Fitting a nanobody to a bacterial nucleoid-associated protein

A surface that mixes oily side chains, exposed backbone and charged groups poses a chemical problem: a binder has to cover the nonpolar parts without stranding polar atoms away from water. The site on nucleoid-associated protein BWX81_00619, from Spirochaetota, was such a surface. Nothing was measured in a laboratory; all structures and outcomes were computed.

Target sequence: MDLSNIFDMLKNPQALKMQAEEMQRKINAIRATGQAGGGMVKITLSGNMELLECLISPELSDIKDIPLLQDLIRAAHHDAAEKIKEAIQKEFAGSLGEFSTGIPFGNFPGNFKGTEV

Starting nanobody: EVQLVESGGGLVQAGGSLRLSCAASGSISSFFMVGWYRQAPGKQRVVVASIYRSGSTIYSNSVKGRFTISRDNAKNTVYLQMNSLKPEDTAVYYCWLEKPFGDFYWGQGTQVTVSS

Structure prediction before any mutation:
Amino acid sequence: MDLSNIFDMLKNPQALKMQAEEMQRKINAIRATGQAGGGMVKITLSGNMELLECLISPELSDIKDIPLLQDLIRAAHHDAAEKIKEAIQKEFAGSLGEFSTGIPFGNFPGNFKGTEV
Amino acid sequence: EVQLVESGGGLVQAGGSLRLSCAASGSISSFFMVGWYRQAPGKQRVVVASIYRSGSTIYSNSVKGRFTISRDNAKNTVYLQMNSLKPEDTAVYYCWLEKPFGDFYWGQGTQVTVSS
């Protein structure tokens, strides 16, 4: 941990705001694609969980079974959401390791809180 | 969890037929989709046939009209009847089961070889 960097951030609220904005920008830039039915439906989400793309295979164009399509979309969305969560955890684990020594920037996943009881 | 065992593969001449079977170690009725993949040498796996829990079937264009997927929920078994086989149908065929929200199971595969 670099204490001089911590002091610079405490002396300059603008620098702390910029770090928070950069972290949010990194999350917003994350993309993940989930799929279901062996790839018949693919959904791409952003780190904000915004739906960016929903691709439906041509083999489904003649299907009249609407519950089938609904189930495939829900499953593909779930798969994408899990991948997004994993990508965010990887991004924060790296940043948390470099950033969290000594800085109370809020609680990331509580598994690093240690044994306080 | 659920284990799958495929059988029925083998060597067959072009124009012939084979029936693949996939025995599941547990109930298949709880899965929203069951199906068959194949993987030809040097190529990616592709879905060739699937059944949604309502009974709706989906086939790739390359096998439509020649292959028929079915299942027997009482026997926990999925079938693939393959007729009018072509050399391009040569592949390892895998049975698969899919639950909503993550669980996806497949077997070890069975080799199908179609000679010209």

Residues were numbered sequentially along each chain, without an antibody numbering scheme. Initially, the binder's CDR1 loop lay against target Met40, Leu72 and Ala75, its CDR2 surrounded target Leu68 and bonded to Asp65 and Asp71, and its CDR3 reached target Gly37 and His78. Each candidate was made from the parent sequence, meaning the best design so far, and compared with it.

The first candidate, Met33Leu + Tyr59His, had weaker predicted binding. In CDR1, Met33 had rested against target Met40 and Leu72, whereas the shorter, branched leucine only grazed Gly37, Leu68 and Leu72. Binder position 59 skimmed target Glu59 with either side chain, so lost nonpolar contact at 33 seemed the likelier cause.

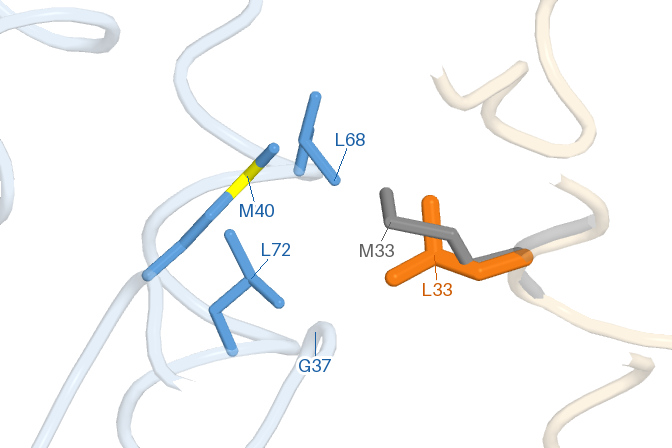
Met33Leu near target Met40 and Leu72, with the old side chain gray, the new one orange and target residues blue. These views use one predicted model apiece and draw its polar contacts as dashes; the discussion ignores those that don't recur across predictions.

With Ser56Pro + Phe101Leu, predicted binding became far weaker. Ser56 in CDR2 had hydrogen-bonded to target Asp65, and Phe101 in CDR3 had covered target Arg74, Ala75 and His78. Proline removed a hydroxyl and constrained the backbone, while leucine gave up a broad ring. The candidate could not be placed reliably, and either replacement might have been responsible.

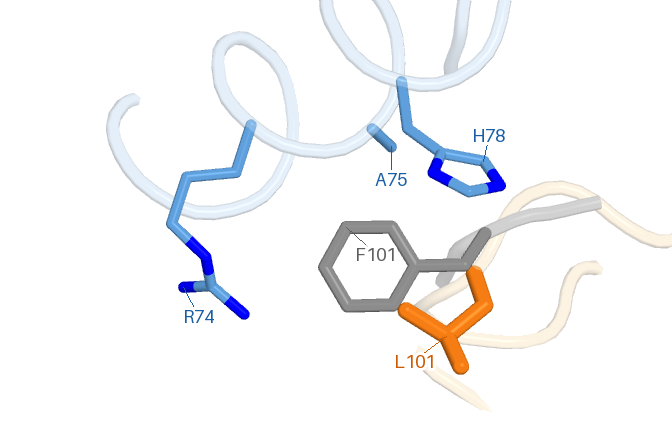
Phe101Leu laid onto the earlier design's pose, beside target Arg74, Ala75 and His78.

Tyr52His alone weakened predicted binding. This CDR2 tyrosine had touched target Asp65, Pro67, Leu68 and Asp71, hydrogen-bonding to Asp71 and the Pro67 backbone. Histidine kept only the Leu68 contact and the Asp71 bond, suggesting that its smaller ring could not span the patch.

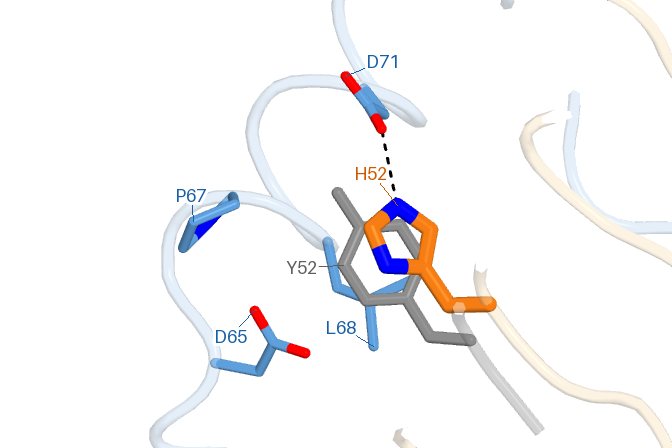
Tyr52His beside target Asp65, Pro67, Leu68 and Asp71.

Ser56Thr + Asp103Pro gave stronger predicted binding, and both replacements entered the parent sequence. Threonine preserved the hydrogen bond to target Asp65 and, with an extra methyl group, also reached Leu68. That offered a plausible explanation, although Pro103, which like the aspartate made no lasting target contact, might have helped by stiffening CDR3.

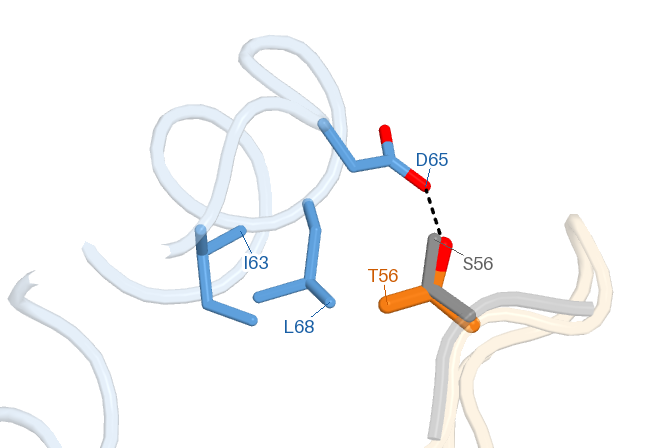
Ser56Thr beside target Ile63, Asp65 and Leu68.

For Arg53Asn + Ile58Glu, predicted binding was much weaker, and no dependable pose emerged. In CDR2, Arg53 had formed a salt bridge with target Asp71, despite lying near the similarly charged Arg74. Binder Ile58 had nestled among target Met40, Glu59, Leu60 and Leu68. A carboxylate probably suited that oily, partly acidic patch poorly, but the lost positive charge could also have mattered.

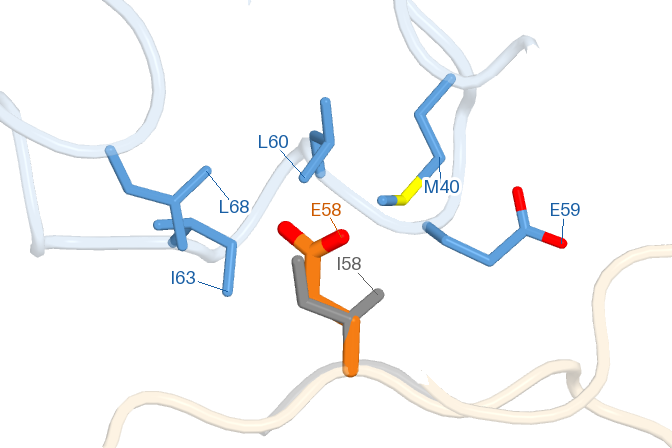
Ile58Glu laid onto the earlier design's pose, among target Met40, Glu59, Leu60 and Leu68.

Tyr52His + Phe101Tyr left predicted binding weaker. Binder Tyr101 kept the contacts with target Arg74 and His78 and added a hydrogen bond to Arg74, but binder His52 again lost target Asp65 and the bond to the Pro67 backbone. Given its earlier result alone, histidine was the likely liability.

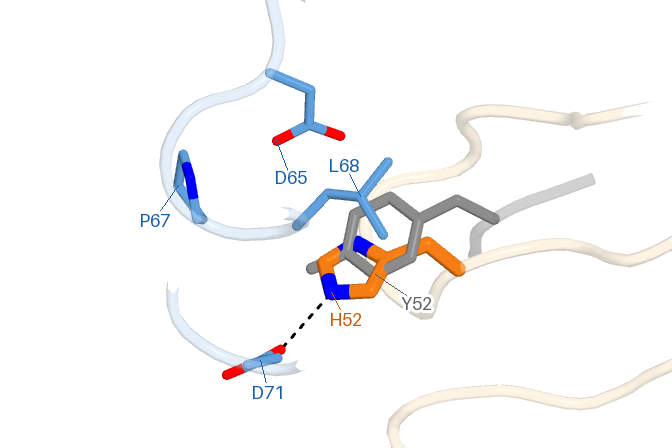
Tyr52His with target Asp65, Pro67, Leu68 and Asp71.

Phe31Pro, in CDR1, led to weaker predicted binding. Neither side chain touched the target consistently, yet binder Tyr52 lost its contact and hydrogen bond with target Pro67. Proline's restricted backbone may have reshaped CDR1 and disturbed the neighboring loop.

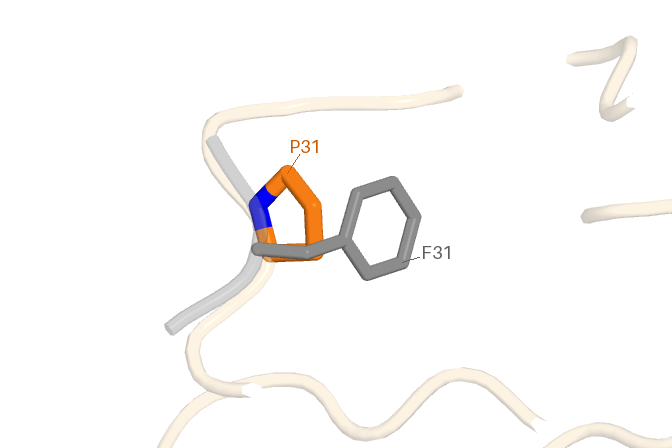
Phe31Pro, with no target residue close enough to be drawn.

Pro100Leu strengthened predicted binding and was carried forward. The CDR3 proline had made no persistent contact, whereas leucine reached target Asp71, Arg74 and Ala75. The backbone of binder Phe101 also gained a hydrogen bond to target His78. Leucine probably helped both by covering the helix, where even charged residues offered nonpolar carbons, and by freeing the loop backbone.

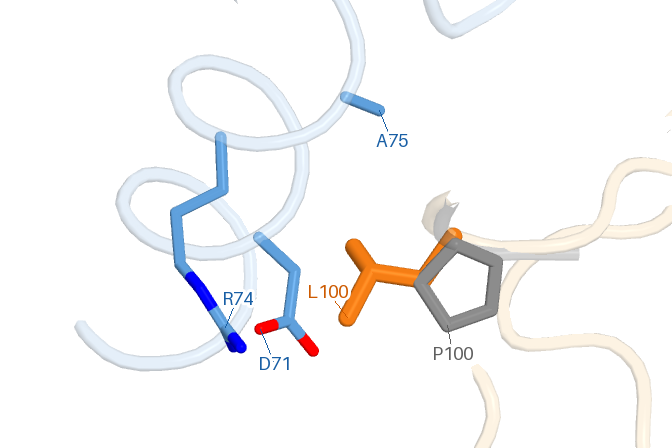
Pro100Leu beside target Asp71, Arg74 and Ala75, with the old binder laid onto the new pose.

After Thr56Asn, predicted binding was weaker. Asparagine still hydrogen-bonded to target Asp65 but no longer fitted closely against it or Leu68. Serine had also lacked the Leu68 contact, so threonine's advantage appeared to lie in combining a polar group with a little nonpolar bulk.

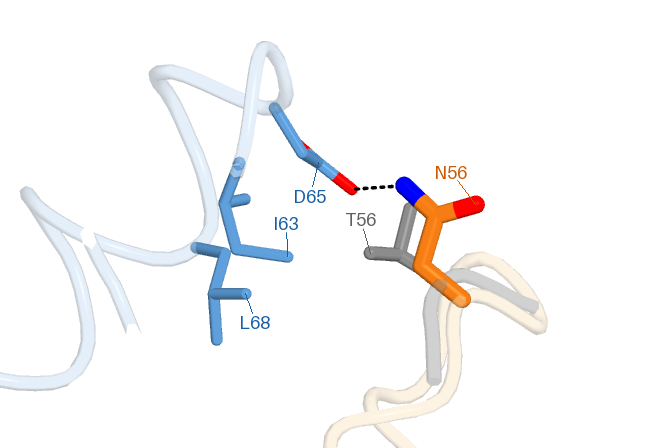
Thr56Asn beside target Ile63, Asp65 and Leu68.

Glu98Leu + Phe101Glu weakened predicted binding greatly, leaving no trustworthy pose. In CDR3, Glu98 had touched target Ala36 and hydrogen-bonded to the Gly37 backbone, a bond no leucine side chain could make. Glutamate at binder position 101 removed the ring that had lain against target Arg74 and His78. Either loss could have been decisive.

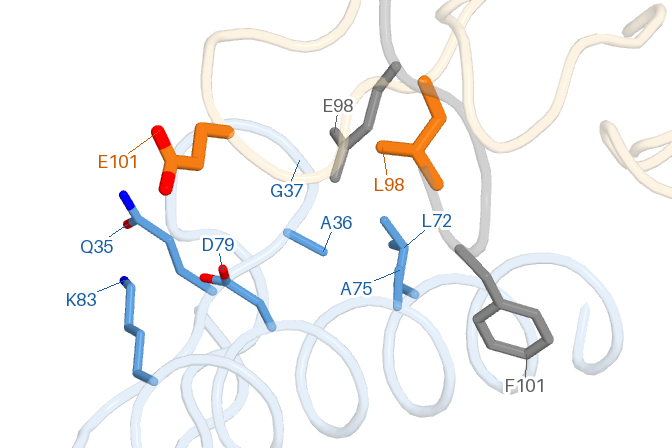
Glu98Leu + Phe101Glu near target Ala36, Gly37, Ala75 and Asp79.

Met33Phe + Arg53Ser produced weaker predicted binding and a shifted pose. Binder Met33 had touched target Leu68 and Leu72, but the rigid phenylalanine met Gly37 instead. Serine gave up the salt bridge to target Asp71, and binder Tyr52 lost its bond to target Pro67. The effects of added bulk and lost charge could not be separated.

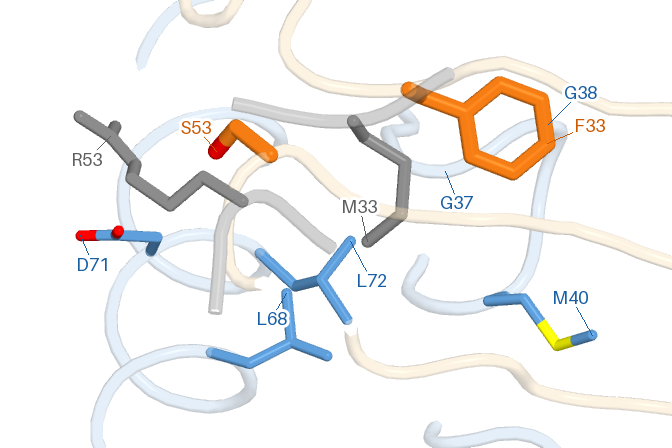
Met33Phe + Arg53Ser near target Gly37, Leu68, Asp71 and Leu72.

The candidate Tyr52Asp + Phe104Tyr also showed weaker predicted binding. Aspartate retained contact with target Leu68 but lost tyrosine's hydrogen bonds and placed a negative charge near target Asp65. The binder moved, and its Arg53 lost the salt bridge. Because Tyr104 in CDR3 merely brushed target Gln35, repulsion and the missing ring at 52 were the likelier causes.

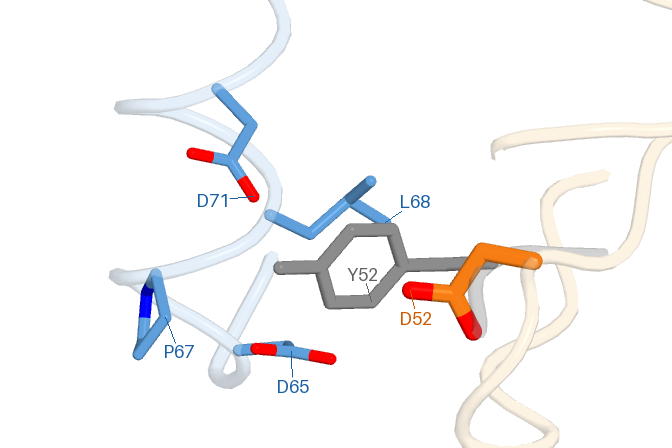
Tyr52Asp beside target Asp65, Pro67, Leu68 and Asp71.

With Phe31Tyr + Thr57Ile, predicted binding grew stronger, and this candidate became the parent sequence. Neither position, in CDR1 and CDR2 respectively, held a target contact before or after, but the binder settled differently. Its Phe32 moved from target Ala75 to Leu68, its Met33 left target Leu68 and Leu72 for Gly37, and its Tyr52 now lay against target Gly37, Leu68 and Leu72 without the earlier hydrogen bonds. The contacts did not explain the gain, which may have come indirectly from loop shape.

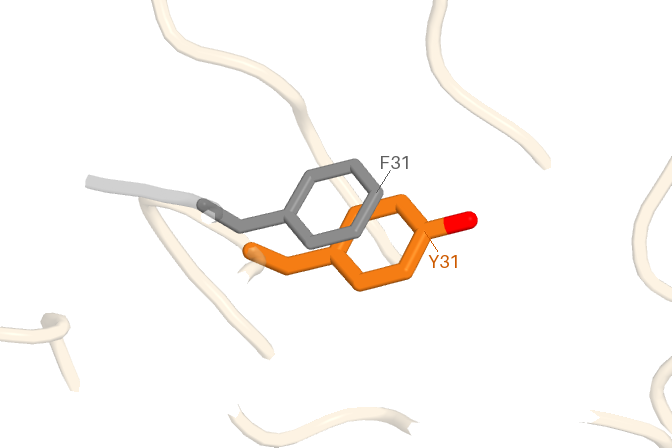
Phe31Tyr, with no target residue near enough to be drawn.

Met33Phe + Ile57Thr made predicted binding weaker. Binder Phe33 reached target Met40, Leu68 and Leu72, where methionine had touched only Gly37, while binder position 57 stayed out of contact. The pose shifted, restoring older interactions such as the bond from binder Tyr52 to target Pro67. More nonpolar contact at 33 was thus no guarantee of improvement, and either replacement might have undone the newer arrangement.

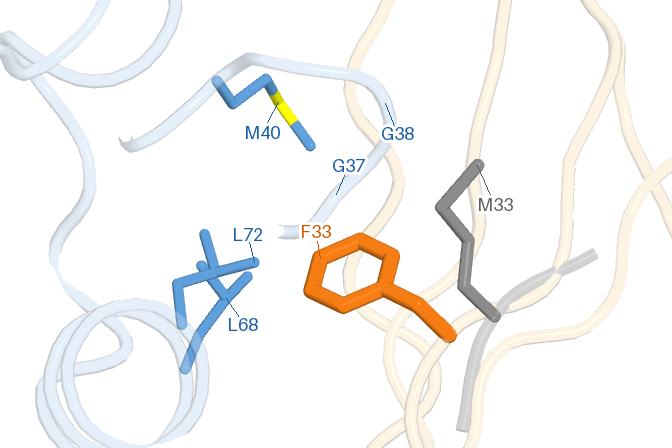
Met33Phe among target Gly37, Met40, Leu68 and Leu72.

Tyr52Phe + Phe101Tyr left predicted binding about the same and was not retained. Binder Phe52 kept target Leu68 and exchanged Gly37 and Leu72 for Met40, while binder Tyr101 kept target Ala75 and His78 but lost Arg74. Since the parent's Tyr52 no longer hydrogen-bonded to the target, its hydroxyl was plausibly dispensable.

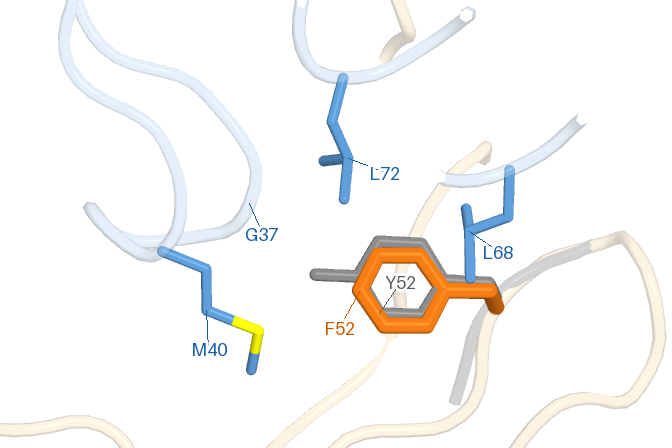
Tyr52Phe among target Gly37, Met40, Leu68 and Leu72.

Phe104Glu made no appreciable difference to predicted binding, so the parent sequence stood. Neither residue at this CDR3 position engaged the target consistently, which probably explained why such a large chemical change was tolerated.

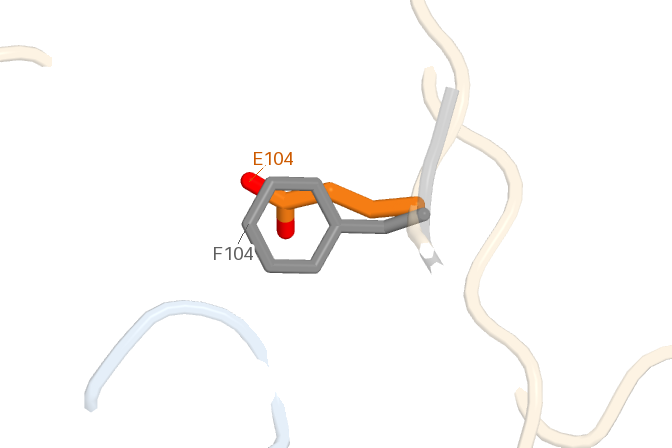
Phe104Glu, with no target residue close enough to be drawn.

The best design overall carried Phe31Tyr + Ser56Thr + Thr57Ile + Pro100Leu + Asp103Pro. Its predicted binding was far stronger than that of the starting nanobody, although its interface was modelled with only moderate confidence.

Final nanobody: EVQLVESGGGLVQAGGSLRLSCAASGSISSYFMVGWYRQAPGKQRVVVASIYRSGTIIYSNSVKGRFTISRDNAKNTVYLQMNSLKPEDTAVYYCWLEKLFGPFYWGQGTQVTVSS

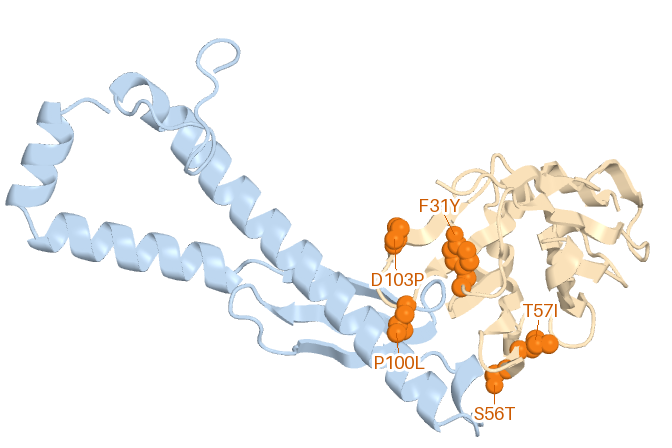
The whole final complex, with the target pale blue, the binder pale orange and side chains that differ from the start as orange spheres.

Taken together, the predictions favored nonpolar coverage of the target's helices, flanked by polar partners for its loops. On the binder, that meant aromatic rings at 32 and 52 over target Leu68 and Leu72, leucine at 100 against target Asp71, an aromatic ring at 101 by target Ala75 and His78, and isoleucine at 58 against target Met40 and Leu60. Binder Ser54 and Thr56 supplied hydroxyls to target Asp65, with threonine also reaching Leu68, while binder Glu98 bonded to the backbone of target Gly37 and Gly38. In the binder's loops, Tyr31 and Ile57 were favored as a pair, and flexible Met33 outlasted its alternatives, though these were never tried alone.

The predictions disfavored histidine at binder position 52, proline at 31 and asparagine at 56. On the less certain evidence of paired replacements, they also argued against acidic side chains at 52, 58 or 101, proline at 56, leucine at 98 or 101, and removal of Arg53.